The surface that this nanobody covered on a Bacillales phosphate acyltransferase spanned helices, neighboring strands and the loops between them. Much of it was hydrophobic, with charged side chains around the edges.

The target sequence was: MSDLFTTIKGQVTGKNVRIVLPEGTDERTVGAAARLKKENIVTPILLGNKGEVEAVAKEIGVSVEGIAIHEPATDPLFDELVAAFVERRKG

The starting nanobody sequence was: QVQLQESGGGLVQAGDSLRLSCAASGRISSNYMMGWFRQAPGKEREFVAASFTGTRLADSVKGRFTISRNNAKNTVYLQMNSLKPEDTAVYYCVAEFVLIVGDGTIEGPYDYWGQGTQVTVSS

Predicted complex (target, then binder):
Amino acid sequence: MSDLFTTIKGQVTGKNVRIVLPEGTDERTVGAAARLKKENIVTPILLGNKGEVEAVAKEIGVSVEGIAIHEPATDPLFDELVAAFVERRKG
Amino acid sequence: QVQLQESGGGLVQAGDSLRLSCAASGRISSNYMMGWFRQAPGKEREFVAASFTGTRLADSVKGRFTISRNNAKNTVYLQMNSLKPEDTAVYYCVAEFVLIVGDGTIEGPYDYWGQGTQVTVSS
């Protein structure tokens, strides 16, 4: 968890950046998202079932208010991410 | 910093199978998009497969190749079945820490490549 924050701070300061957190029902992932939102470092997007994510947040005593939560199986974001991944590596 | 090392390449006959492995020296979490690209002699590098929250395969390999990953072992795999001579190439493992910048434009701060492993498919 601390390694994630260190990586993010060193590389994205001053940018409008969103980070996708695929394990949105993992307690560490939810805690990281809440901290990222609170510290306004980057904008987290959690992937997971909304009810389960919110239940985890309640369990560990953090808020996910204002954090986007997307279902992994139906989210067109993956297609966009793959397209960008391919485009950056053409040649 | 992540270093990637491919293995499992070699010389096989058309119709054979191979499994490529890509071991990472650094920590690979679910926040990394992992993928495979290949380059045949005299050709441009082309996309083969990607794994993140789901998987995606290039049309030319759908139904024959499968990508998988084991984050606990810091390893990604490419299972290649029903190999054809046109699959002959150097196969590169690629990793990117996934970030989205601005209006959905994606800038990964790290773009890591392996050294490549040769796959040669003879008829």

All structures and changes in binding described here came from computation, not experiment. Residues are numbered sequentially along each chain, without an antibody numbering scheme. Every substitution was in the nanobody, and each mutant was built from the best design so far and compared with it.

The first mutant carried I106F in CDR3. I106 lay against target L81, A84 and R88, and its backbone hydrogen-bonded to R88. Predicted binding was essentially unchanged, so the starting design stayed. The phenylalanine only grazed R88, which suggests that the isoleucine's contacts were not indispensable.

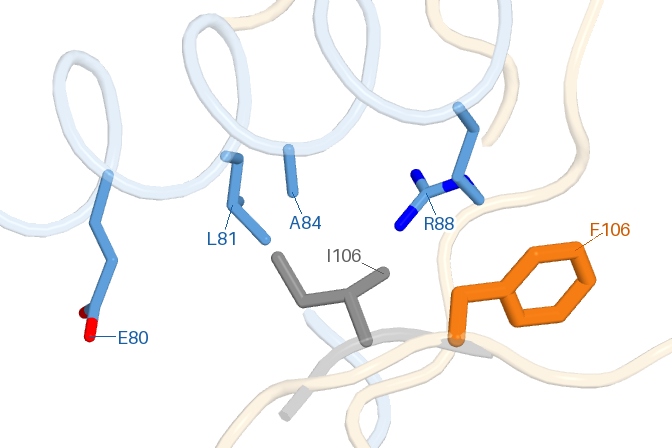
I106F beside target E80, L81, A84 and R88, with the old side chain gray, the new one orange and target residues blue. Here and below, any dashes link polar atoms that lie close in one sampled model; the text counts only contacts that most of the models share.

Next, G35N in CDR1 was paired with E107Y in CDR3. G35 just reached target F85, while E107 formed a salt bridge with target K15. By the model, this mutant was far less likely to bind, and it was dropped. No reliable bound structure emerged. Crowding at position 35 or loss of the charge pair could have been responsible.

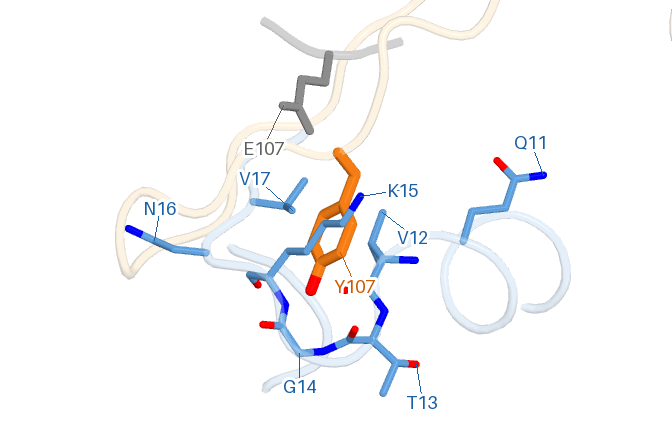
E107Y near target K15 and N16, with the mutant overlaid on the earlier design's pose.

D111T replaced a CDR3 aspartate that formed a salt bridge with target R89. It was predicted to impair binding and was not kept. Again the model could not place the nanobody with confidence, but neutral threonine cannot balance an arginine's charge, which offers a likely explanation.

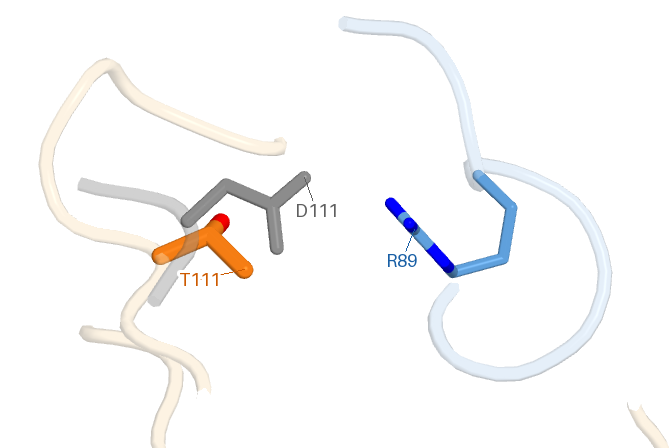
D111T beside target R89.

L99I and G108A came together in CDR3. L99 rested on target V17 and I19, whereas G108 had no consistent partner. The pair was predicted to stabilize the complex, and this mutant became the best design so far. I99 now touched target V12 and V17, and A108 met target R88. Alanine may have added packing and stiffened the loop, or isoleucine may have fitted better; neither was tested alone.

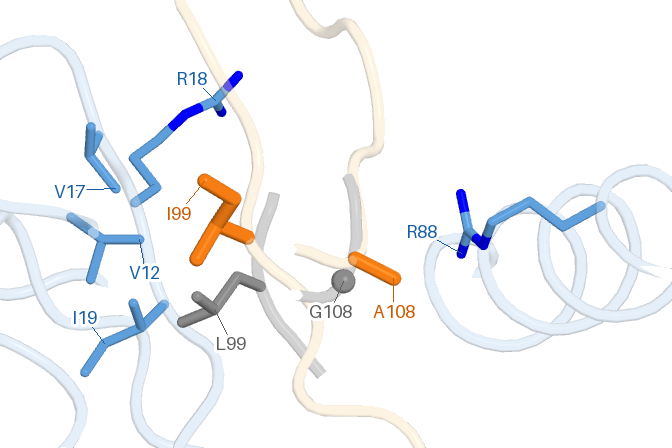
L99I and G108A with target V12, V17, I19 and R88.

F97V shrank a CDR3 side chain that contacted target L4, T7 and I19. The model predicted severely impaired binding, and F97 was retained. Valine only brushed L4, and was probably too short to span the surface that the ring had covered.

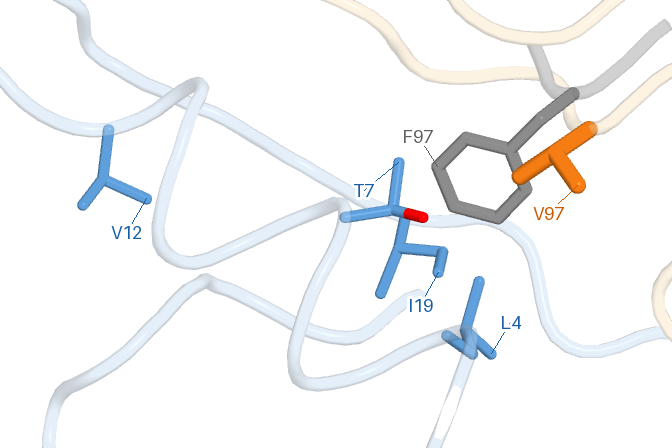
F97V among target L4, T7, V12 and I19.

Another mutant combined F97L with I106P. F97 had those same partners, while I106 at this stage touched target E80, L81 and A84 and bonded to R88 through its backbone. This combination was predicted to destabilize the complex and was set aside. P106 preserved most of those contacts, but L97 made only a glancing one, with target Q11. Loss of the ring is a plausible cause, as with valine, although proline may have contributed.

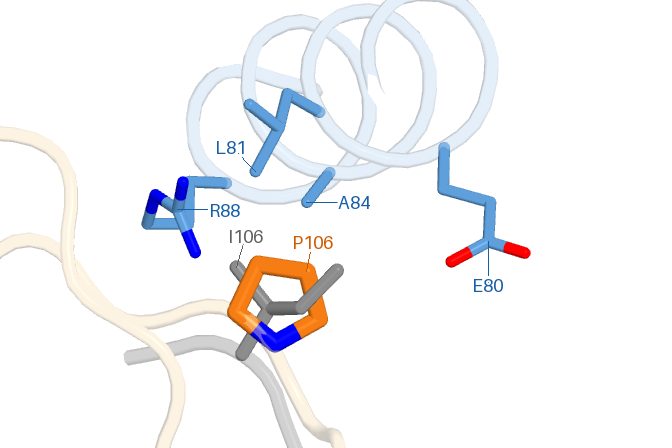
I106P beside target E80, L81, A84 and R88.

I106 changed again when I106D accompanied E96I. Also in CDR3, E96 lay on target F85 and formed salt bridges with target R88 and R89. The mutant was less likely to bind, by the model, and went no further. I96 touched F85 and R89 without pairing with either arginine's charge, and D106 kept only the backbone bond. Either loss could have mattered.

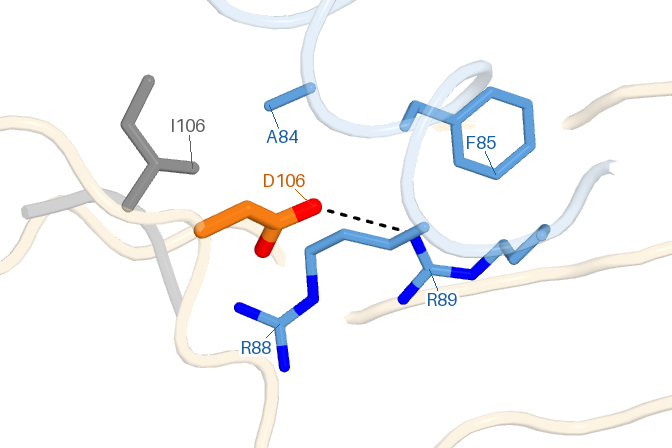
I106D near target A84, F85, R88 and R89, with the old binder overlaid on the new pose.

In CDR1, R27F replaced an arginine resting against target D3 and T6. The substitution made no clear difference to predicted binding and was not adopted. Phenylalanine contacted target D3 and L4, apparently trading one peripheral contact for another of similar value.

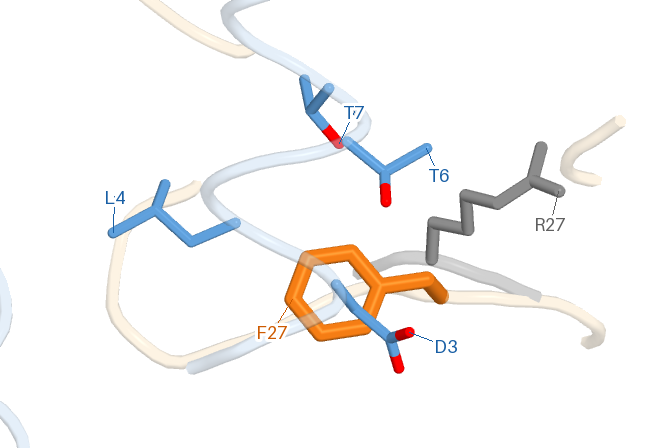
R27F near target D3, L4, T6 and T7.

F52W in CDR2 was tested with I100S in CDR3. F52 sat among target V20, P22, F78 and L81. I100 touched target R18 and L77 and shared a main-chain hydrogen bond with R18. Together the substitutions were predicted to destabilize the complex greatly, and both were discarded. W52 kept the same partners, but neighboring T53 lost contact with target P22 and L47, and S100 retained only the hydrogen bond. The larger ring may have displaced its loop, or serine may have left hydrophobic surface uncovered.

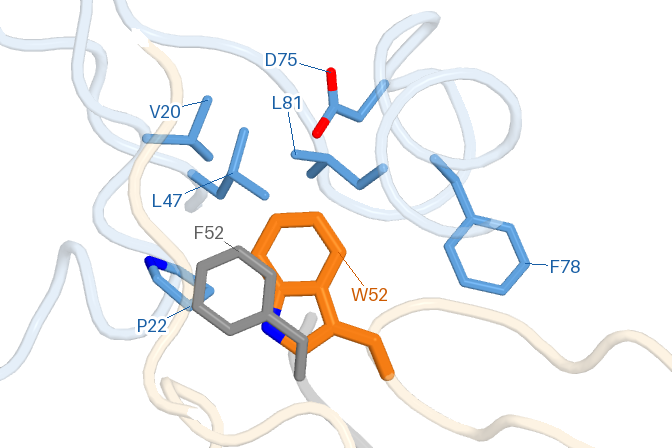
F52W among target V20, P22, L47, F78 and L81.

E107I altered a glutamate that, in the best design so far, merely skimmed target R88. Predicted binding was greatly impaired, so E107 stayed. Isoleucine skimmed R88 too, leaving direct contacts unable to explain the result. However, nanobody F97 lost target T7 and I19, and Y110 lost a hydrogen bond, hinting at an indirect effect on CDR3.

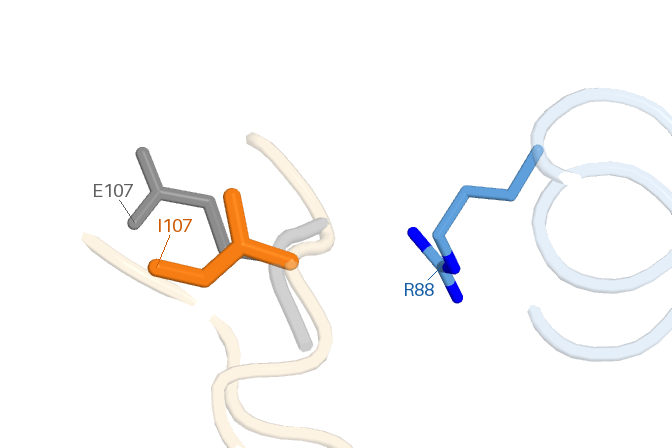
E107I beside target R88.

Y110F removed the hydroxyl from a CDR3 tyrosine that touched target T7 and Q11 and hydrogen-bonded to the T7 backbone. The complex was predicted to be about as stable as before, and tyrosine remained. Phenylalanine kept both packing contacts without the bond, suggesting that the bond added little.

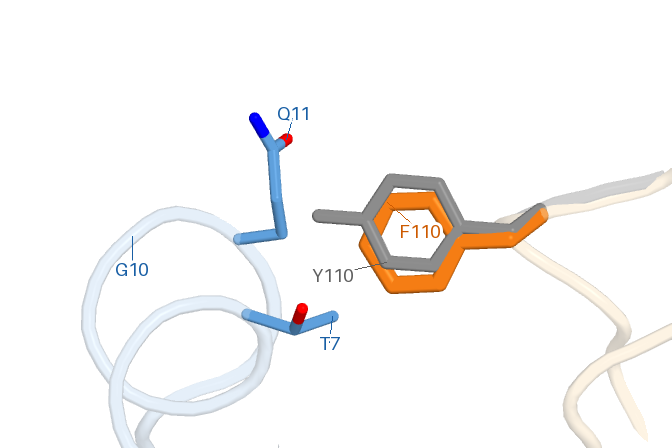
Y110F near target T7, G10 and Q11.

A50R in CDR2 was combined with I100F. A50 lay against target F85, and I100 contacted target R18 and L77. The model made this mutant much less likely to bind, and it was abandoned. Its bound position was uncertain. A long, charged arginine would probably fit poorly against F85, though the added bulk at position 100 could also have interfered.

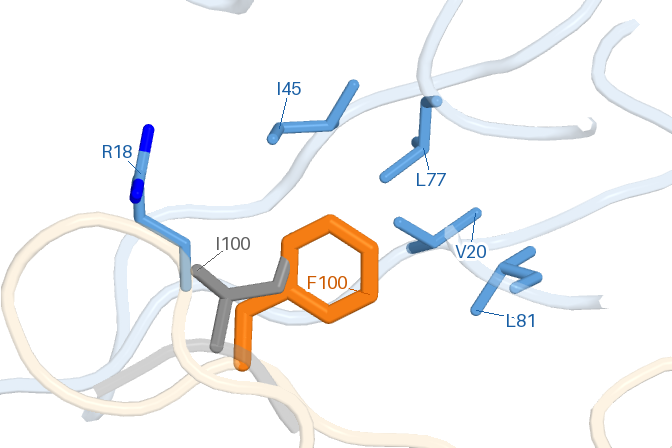
I100F near target R18, V20, L77 and L81.

G54L added a side chain where CDR2 scarcely reached target F78. It was predicted to improve binding and was carried forward. Leucine settled against target P72 and F78, while nanobody F52 gained contact with target L47. Covering more hydrophobic surface probably outweighed the contacts that CDR3 lost with target N16 and L77.

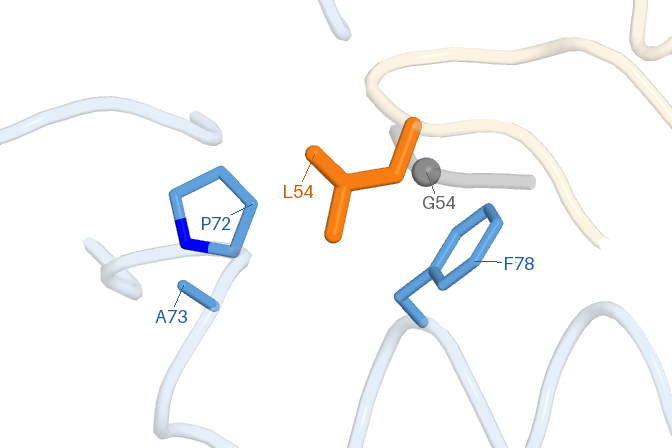
G54L beside target P72, A73 and F78.

P109S replaced a CDR3 proline lying on target V12. A less stable complex was predicted, so proline stayed. Serine hardly touched V12, and probably gave up both a nonpolar contact and proline's restraint on the backbone.

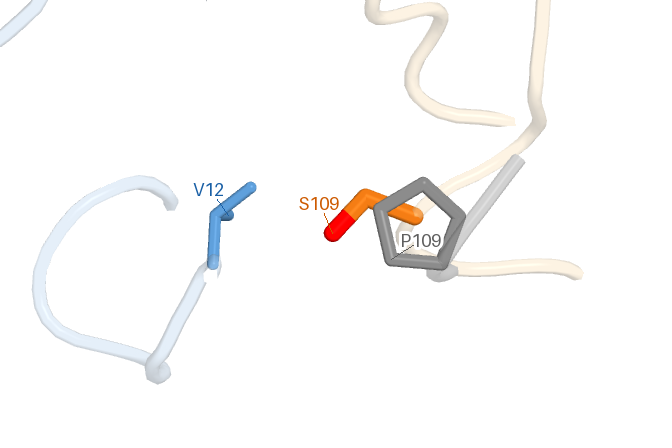
P109S beside target V12.

Elsewhere in CDR3, G102P changed a glycine now in only faint contact with target N16 and R18. Predicted binding held roughly steady, and the substitution was left out. Proline rested on N16, but nanobody F97 lost target L4 and T7, so gains and losses may have canceled.

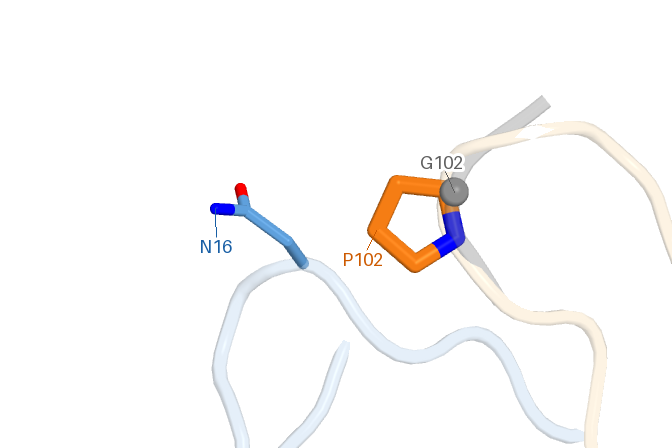
G102P beside target N16.

E96F revisited the glutamate that touched target F85 and paired with target R88 and R89, this time alone. It was predicted to destabilize the complex severely and was rejected. The ring still met F85, but both salt bridges disappeared. Together with the mutant containing E96I, this suggested that hydrophobic contact could not replace the negative charge.

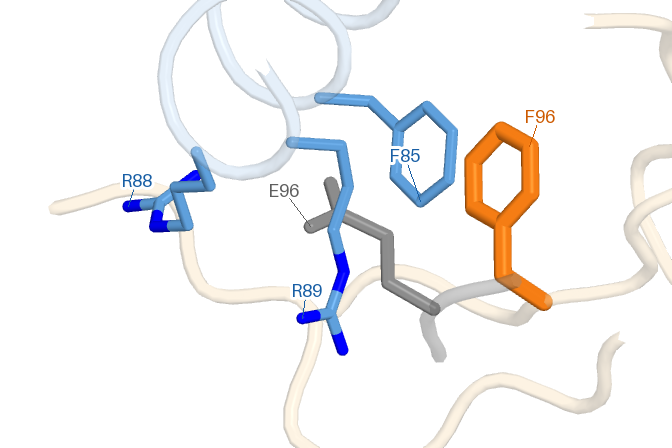
E96F with target F85, R88 and R89.

T53G removed a CDR2 side chain from a residue that contacted target P22, L47, P72 and F78 and hydrogen-bonded to the P22 backbone. By the model, the mutant was more likely to bind, and it became the best design so far. Glycine only brushed target P22 and E23, so local contacts did not explain the gain. Its flexibility may have let the nanobody settle differently, since R27 and Y32 in CDR1 gained hydrogen bonds to target Q11.

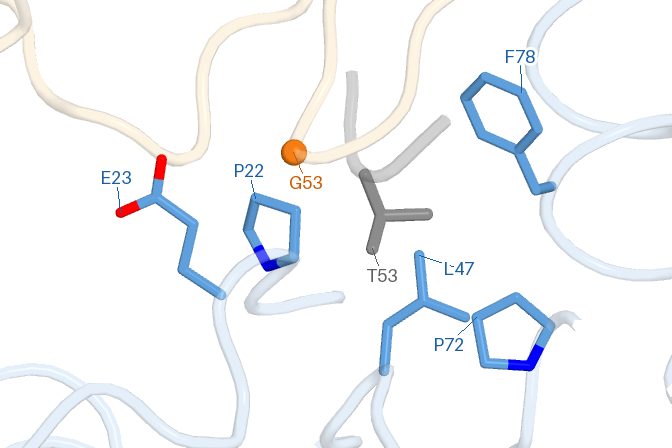
T53G near target P22, E23, L47, P72 and F78.

F52Y added a hydroxyl to the ring lying among target V20, P22, F78 and L81. The model predicted impaired binding, and phenylalanine was kept. Tyrosine lost target V20 and gained V82, while nanobody R27 lost its bond to target Q11. This hydrophobic site may have had little room for anything larger or more polar, which would also fit the mutant containing F52W.

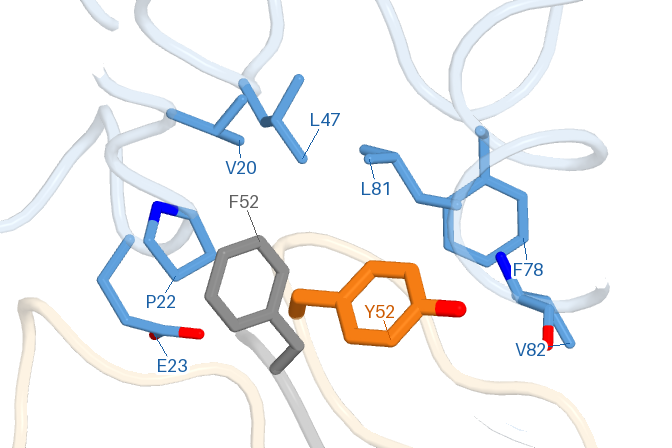
F52Y among target V20, P22, F78, L81 and V82.

The best design overall carried T53G, G54L, L99I and G108A. Its interface was modelled with confidence, and it was predicted to be far more likely to bind than the starting nanobody.

Its sequence was: QVQLQESGGGLVQAGDSLRLSCAASGRISSNYMMGWFRQAPGKEREFVAASFGLTRLADSVKGRFTISRNNAKNTVYLQMNSLKPEDTAVYYCVAEFVIIVGDGTIEAPYDYWGQGTQVTVSS

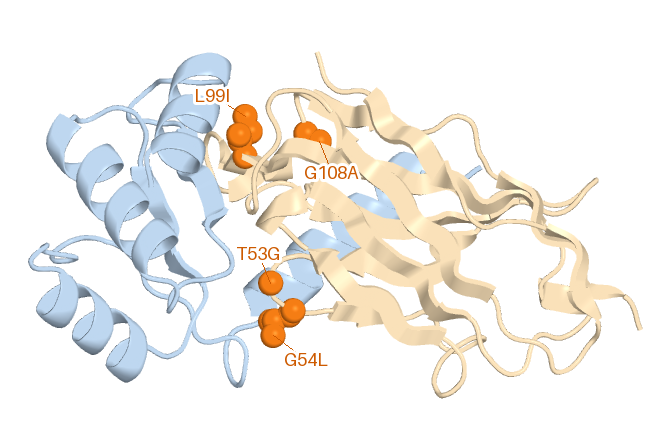
The final complex, with the target pale blue, the nanobody pale orange and side chains that differ from the start as orange spheres.

For this target, the predictions favored acidic side chains at nanobody positions 96 and 111, facing target R88 and R89. They favored phenylalanine at 52 against target V20, P22, F78 and L81, and at 97 near target I19. Leucine at 54 covered target P72 and F78, with glycine preferred to threonine beside it. Isoleucine at 99 and alanine at 108 were favored as a pair, while proline at 109 and glutamate at 107 were worth keeping despite few direct contacts. Nanobody M33, F37 and F47 covered the target helix around F85, although they were never varied.

Positions 27, 102, 106 and 110 each tolerated a single substitution without predicted benefit. The predictions argued against neutralizing the acidic residues, shrinking F97 or adding a hydroxyl to F52, and, less certainly because those substitutions came in pairs, against changing G35, A50 or I100.